Side-chain choices for a nanobody against a plant acetyltransferase subunit

A helical surface that mixes charged and greasy side chains poses a chemical problem: a binder must cover the nonpolar patches without leaving polar groups stranded away from water. Here that surface belongs to the auxiliary subunit of a putative acetyltransferase A from Pentapetalae.

The target sequence, possibly a single domain, is: MDEQKETEDVEELTKAIAFKPELQMLHLRAAFYESMSDYDLALRDCEAALCLDPNHKETLELYNRTLKESAEFYT

The starting nanobody is: QVQLVESGGGLVQAGGSLRLSCAASGITSRRYLGAWYRQDPGKQRALVARIFAFDMTNYDDSVKGRFTISRDNAKNTVHLQMNSLKPEDTAVYYCNALVAGDGGDYWGQGTQVTVSS

The predicted pose of the binder on its target:
Amino acid sequence: MDEQKETEDVEELTKAIAFKPELQMLHLRAAFYESMSDYDLALRDCEAALCLDPNHKETLELYNRTLKESAEFYT
Amino acid sequence: QVQLVESGGGLVQAGGSLRLSCAASGITSRRYLGAWYRQDPGKQRALVARIFAFDMTNYDDSVKGRFTISRDNAKNTVHLQMNSLKPEDTAVYYCNALVAGDGGDYWGQGTQVTVSS
């Protein structure tokens, strides 16, 4: 995965989210953060997305996966 | 080994309050999701409330404004404050935790809440 491209995508999503947070934007930024190994930022975005839609399956799956990965990263 | 122990259940009159507590032992990470589920006879467990690793919360619509989930990280304890209780809140309540690392999904033994009219 191209980290420079992911960073640019995260910057664009961050501007959009600051204007109007939406479920799909928060989920996508969380997925980019997870791919970049920024697990705390990924978890925070998942939590925000799940406040908008508590039953969104894809975001729940991302949260659970990221939670597992975060323990490996912070050991 | 992670173990969850619920307390605080019991019999209460409609309109009353209870505070459920879930004490966790063996958790070595501050990154965990805590939750309370309820189970009615013959049904699957249903989510009542959950608190995420960074303290965002979700509630079932039927309990919003009446129940509050919270966490005491110093004691590894999750609480459910249940106010304005109704007879339909009667159920076995289970504590649940999803803990970073092994991805373990842990459950308590359940505590009975009975609300009389």

Numbering runs sequentially along each chain and follows no antibody scheme. All structures and binding effects are computed rather than measured, and may be mistaken. Each candidate is built from and compared with the reference, the best design so far.

Initially, the nanobody's CDR2 loop lies across target Glu47, offering it backbone hydrogen bonds and flanking it with Phe52 and Phe54. CDR1 reaches target Asp40 and Tyr63, while CDR3 rests against target Leu67.

Changing Asn58 to Leu in CDR2 is predicted to impair binding. Leucine still leans on target Pro54 but cannot reproduce asparagine's hydrogen bond to the backbone of target Leu50. Hydrogen bonds from binder Arg50 and Met56 also disappear, suggesting that the amide helps position the loop.

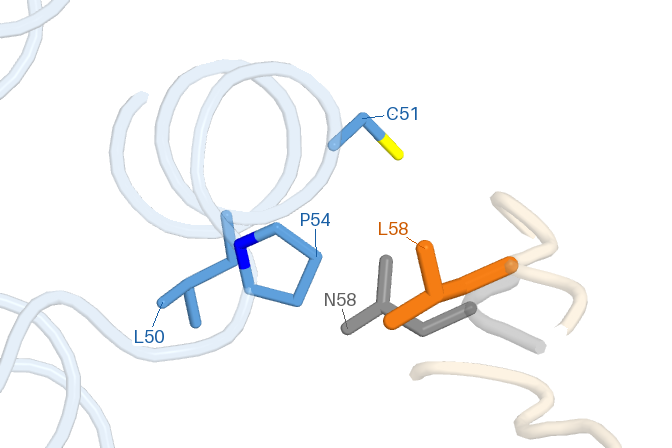
Asn58 to Leu, with the old side chain gray, the new one orange, and target Leu50, Cys51 and Pro54 blue. Throughout, dashed lines are the polar contacts of just the one model drawn; some don't hold up in repeat predictions, and the text doesn't count them.

Leu98 to Tyr in CDR3 scores below the reference. The ring keeps leucine's contact with target Leu67 but loses target Asn64. Binder Arg31 gains a hydrogen bond while Arg50 and Met56 lose theirs, so the added bulk may shift the nanobody.

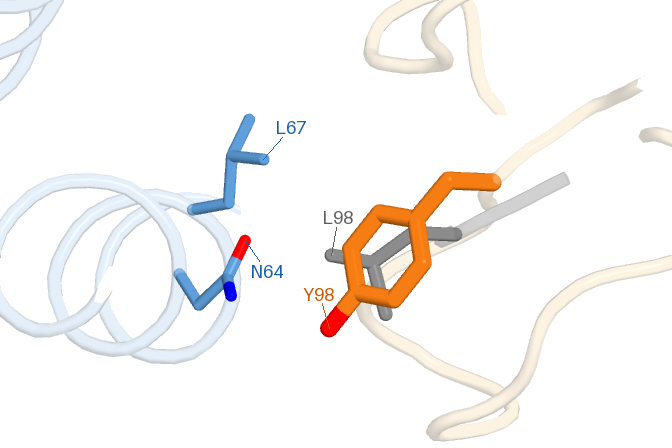
Leu98 to Tyr beside target Asn64 and Leu67.

Combining Phe52 to Ile, Phe54 to Trp and Asp55 to Ser gives a large predicted loss. The original rings cover target Glu47 and its neighbors, whereas binder Asp55 only grazes it. The candidate cannot be placed reliably, and no single substitution can be blamed.

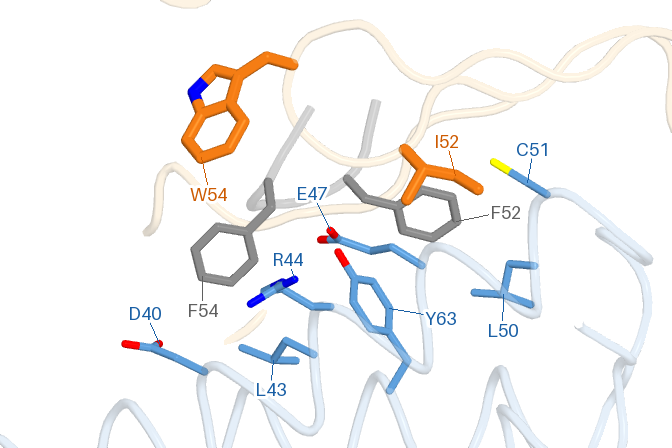
Phe52 to Ile and Phe54 to Trp near target Leu43, Arg44, Glu47 and Tyr63.

Phe52 to Trp, Phe54 to Glu and Gly103 to Tyr together make a far poorer predicted binder. Its placement is uncertain, but a carboxylate at position 54 would plausibly be repelled by target Asp40 and Glu47, which phenylalanine contacts.

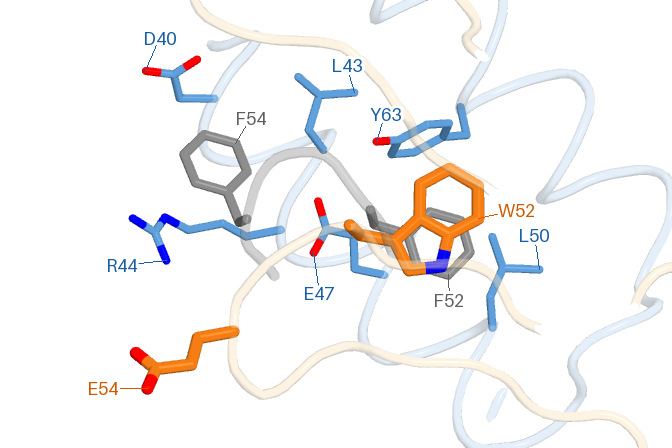
Phe52 to Trp and Phe54 to Glu, laid onto the reference's pose near target Asp40, Glu47 and Tyr63.

Phe52 to Leu is predicted to improve binding and becomes the reference. Leucine meets the same target residues, Glu47, Leu50 and Tyr63, and binder Arg31 gains a hydrogen bond to target Ser70. A smaller nonpolar side chain may settle more comfortably between the helices.

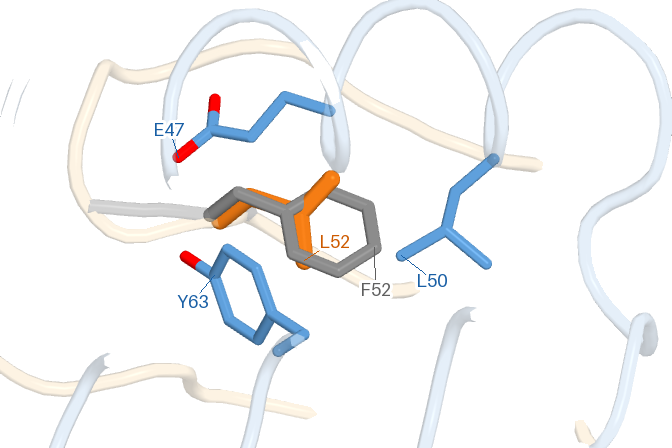
Phe52 to Leu among target Glu47, Leu50 and Tyr63.

The candidate with Arg50 to Lys, Ala53 to Val and Gly101 to Thr scores below the reference. Valine preserves the backbone hydrogen bonds at position 53, but the shorter lysine loses arginine's bond to the backbone of target Pro54. Binder Leu98 also loses contact with target Asn64 and Leu67. Either loss could contribute.

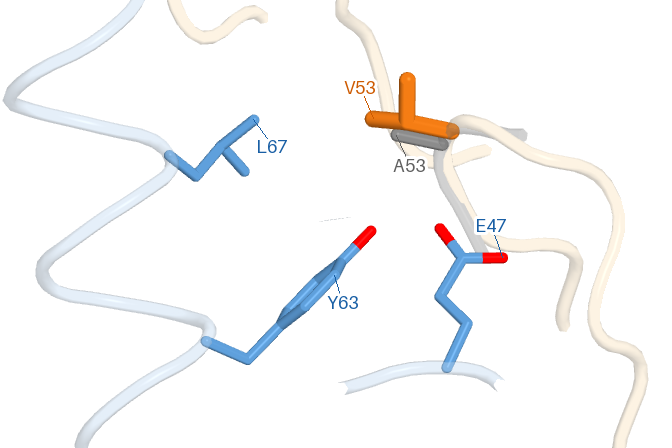
Ala53 to Val with target Glu47, Tyr63 and Leu67.

Met56 to Ala is predicted to be harmless, with no clear gain, so the reference stays. Contact with target Cys51 goes, while the packing and backbone hydrogen bond with target Glu47 remain. Methionine's length appears dispensable.

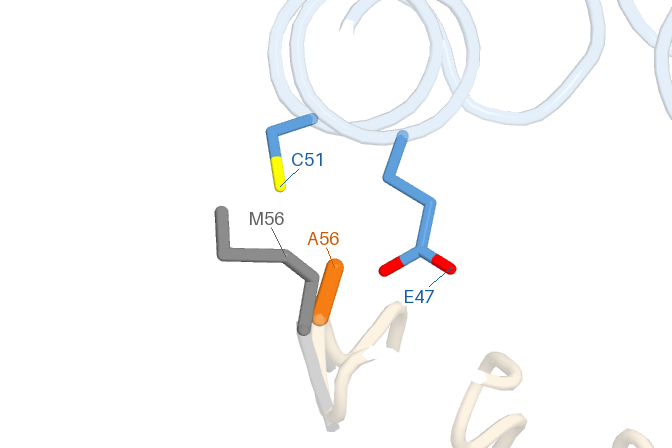
Met56 to Ala beside target Glu47 and Cys51.

Together, Arg50 to Gly, Leu52 to Ile and Gly101 to Glu are predicted to be very harmful. No dependable complex emerges. Glycine removes the side chain that bonds to target Pro54, and isoleucine branches closer to the backbone than leucine, but their effects cannot be separated from glutamate's.

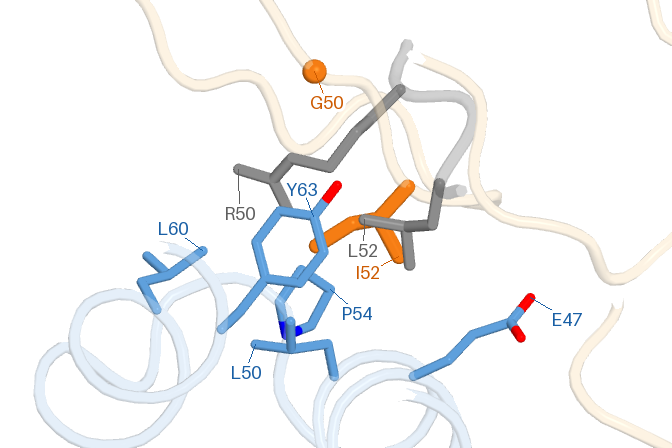
Leu52 to Ile and Arg50 to Gly near target Glu47, Pro54 and Tyr63.

Met56 to Ala, now joined by Leu98 to Ile and Val99 to Ile, yields a predicted gain, and all three enter the reference. Ile98 retains contact with target Asn64 and Leu67, while position 99 still makes no lasting contact. Since Ala56 alone is neutral, the CDR3 pair probably contributes, though the contacts do not show how.

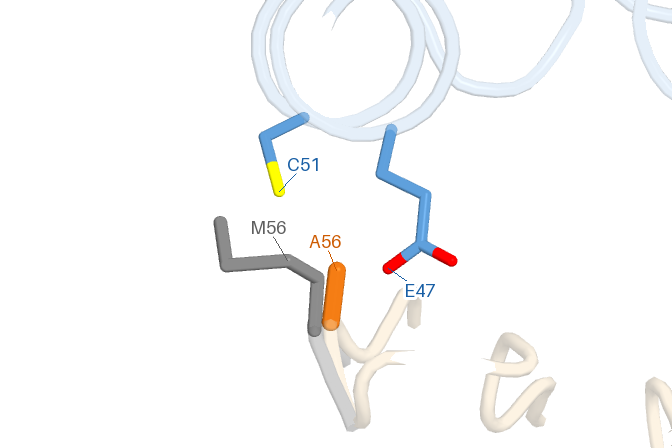
Met56 to Ala with target Glu47 and Cys51.

Leu52 to Phe, Ala56 to Ile and Ile99 to Val together score far below the reference. The restored Phe52 meets the same partners as leucine. Ile56 reaches target Cys51 but loses the backbone hydrogen bond to target Glu47, and binder Asn58 loses its bond to target Leu50. Disturbed loop geometry may compound the cost of undoing Leu52.

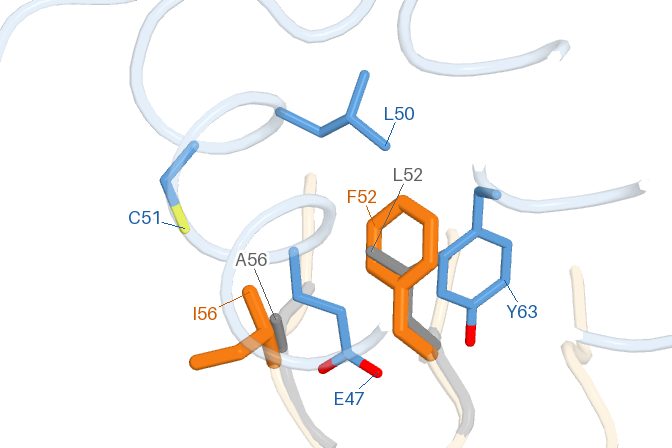
Leu52 to Phe and Ala56 to Ile near target Glu47, Leu50, Cys51 and Tyr63.

Gly103 to Leu scores level with the reference and is not kept. A glancing contact with target Lys68 becomes a backbone hydrogen bond, and binder Arg50 and Ile98 gain packing against target Leu60 and Lys68, respectively. Losing the bond between binder Arg31 and target Ser70 may offset these additions.

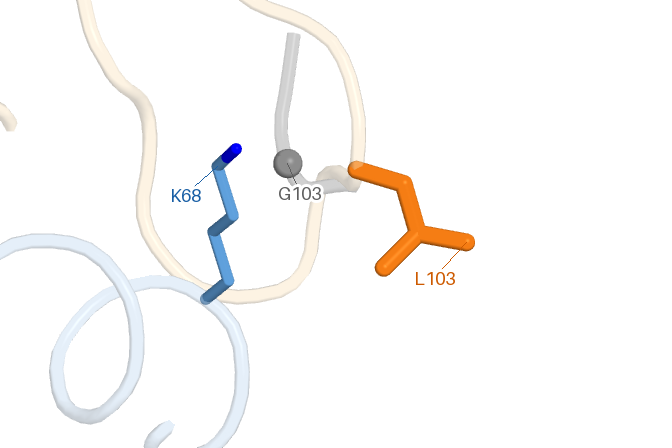
Gly103 to Leu beside target Lys68.

Thr28 to Ile, Arg31 to Lys and Gly103 to Leu together make a better predicted binder, which becomes the reference. The contacts explain this poorly. Lys31 gives up arginine's salt bridge with target Asp40 and hydrogen bond to target Ser70, Ile28 has no stable partner, and Leu103 only brushes target Lys68. The extra packing by binder Arg50 and Ile98 returns, but it also accompanies Leu103 alone, so the CDR1 substitutions probably play a part.

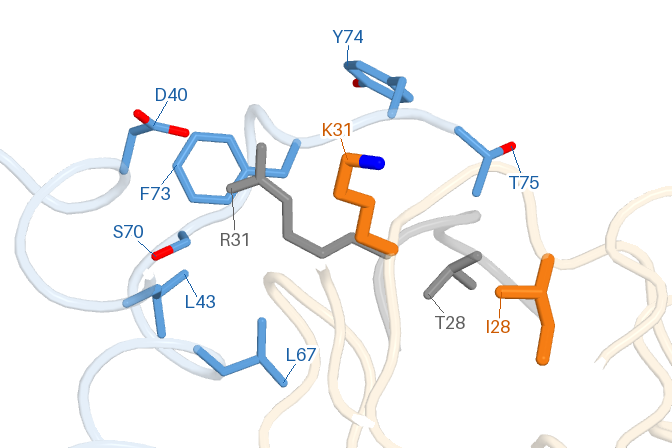
Arg31 to Lys and Thr28 to Ile near target Asp40, Ser70, Phe73 and Tyr74.

With Ala56 to Val, Leu103 to Ala and Asp105 to Glu, predicted binding is essentially unchanged, and the reference stands. Valine keeps the backbone bond to target Glu47 and reaches target Cys51. Glu105 loses aspartate's salt bridge with target Lys68, while binder Lys31 forms one with target Asp40, perhaps an even trade.

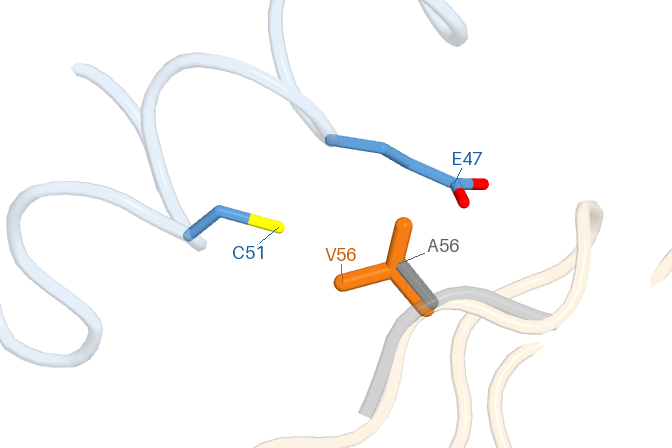
Ala56 to Val beside target Glu47 and Cys51.

A large predicted loss follows Ile28 to Leu, Arg30 to Leu and Leu52 to Tyr, which leave the binding arrangement unresolved. Positions 28 and 30 are peripheral in the reference, whereas Leu52 nestles against target Glu47, Leu50 and Tyr63. Crowding by tyrosine is therefore a reasonable but unproven explanation.

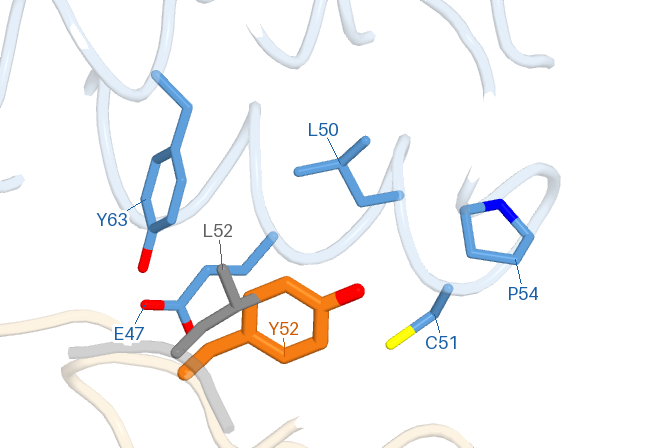
Leu52 to Tyr among target Glu47, Leu50 and Tyr63.

Phe54 to Leu, Asn58 to Asp and Gly101 to Arg are jointly predicted to impair binding severely. The new contacts are too uncertain to read, but each original residue has a role. Phe54 spans target Leu43, Arg44, Glu47 and Phe73, while Asn58 and Gly101 hydrogen-bond to the target backbone at Leu50 and Leu67, respectively. Aspartate, notably, lacks asparagine's donor group.

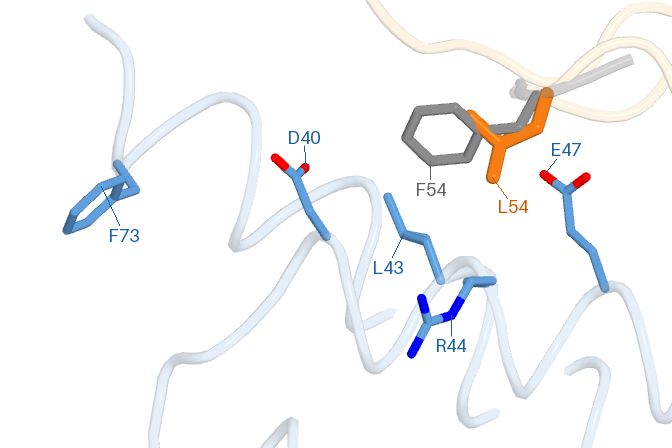
Phe54 to Leu near target Leu43, Arg44, Glu47 and Phe73.

Ile28 to Tyr, Leu33 to Arg and Arg50 to Ser together score far below the reference. Tyr28 finds no consistent partner, and Arg33 keeps contact with target Tyr63 but brings charge to a nonpolar spot. Ser50 loses both the bond to target Pro54 and the packing against target Leu60, plausibly through lack of reach.

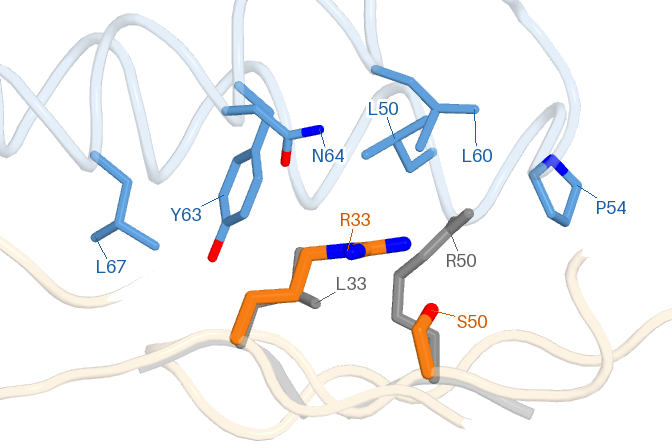
Leu33 to Arg and Arg50 to Ser near target Pro54, Leu60 and Tyr63.

The best design carries Ile28, Lys31, Leu52, Ala56, Ile98, Ile99 and Leu103. It is a far better predicted binder than the start, with a confidently modelled interface.

Its sequence is: QVQLVESGGGLVQAGGSLRLSCAASGIISRKYLGAWYRQDPGKQRALVARILAFDATNYDDSVKGRFTISRDNAKNTVHLQMNSLKPEDTAVYYCNAIIAGDLGDYWGQGTQVTVSS

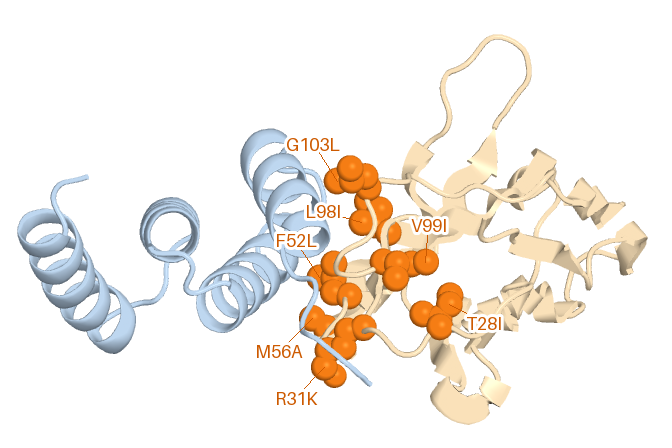
The final complex, with the target pale blue, the binder pale orange and side chains that differ from the start as orange spheres.

For this target, the predictions favor a CDR2 that offers backbone hydrogen bonds to target Glu47 from positions 53, 54 and 56, surrounded by well-fitted nonpolar side chains. Leucine at 52 has the most direct support, alongside a retained Phe54 and a compact residue at 56. Binder Arg50 and Asn58 supply the reach and polar groups to bond with the target backbone, and Leu33 covers target Tyr63. In CDR3, aliphatic Ile98 and Ala100 and the Gly101 backbone engage target Leu67, while Asp105 pairs with target Lys68, although individual salt bridges appear negotiable.

The predictions disfavor leucine at 58 and tyrosine at 98. On the weaker evidence of combined substitutions, they also argue against shortening Arg50, replacing Phe54 or Gly101, or putting isoleucine, tyrosine or tryptophan at 52.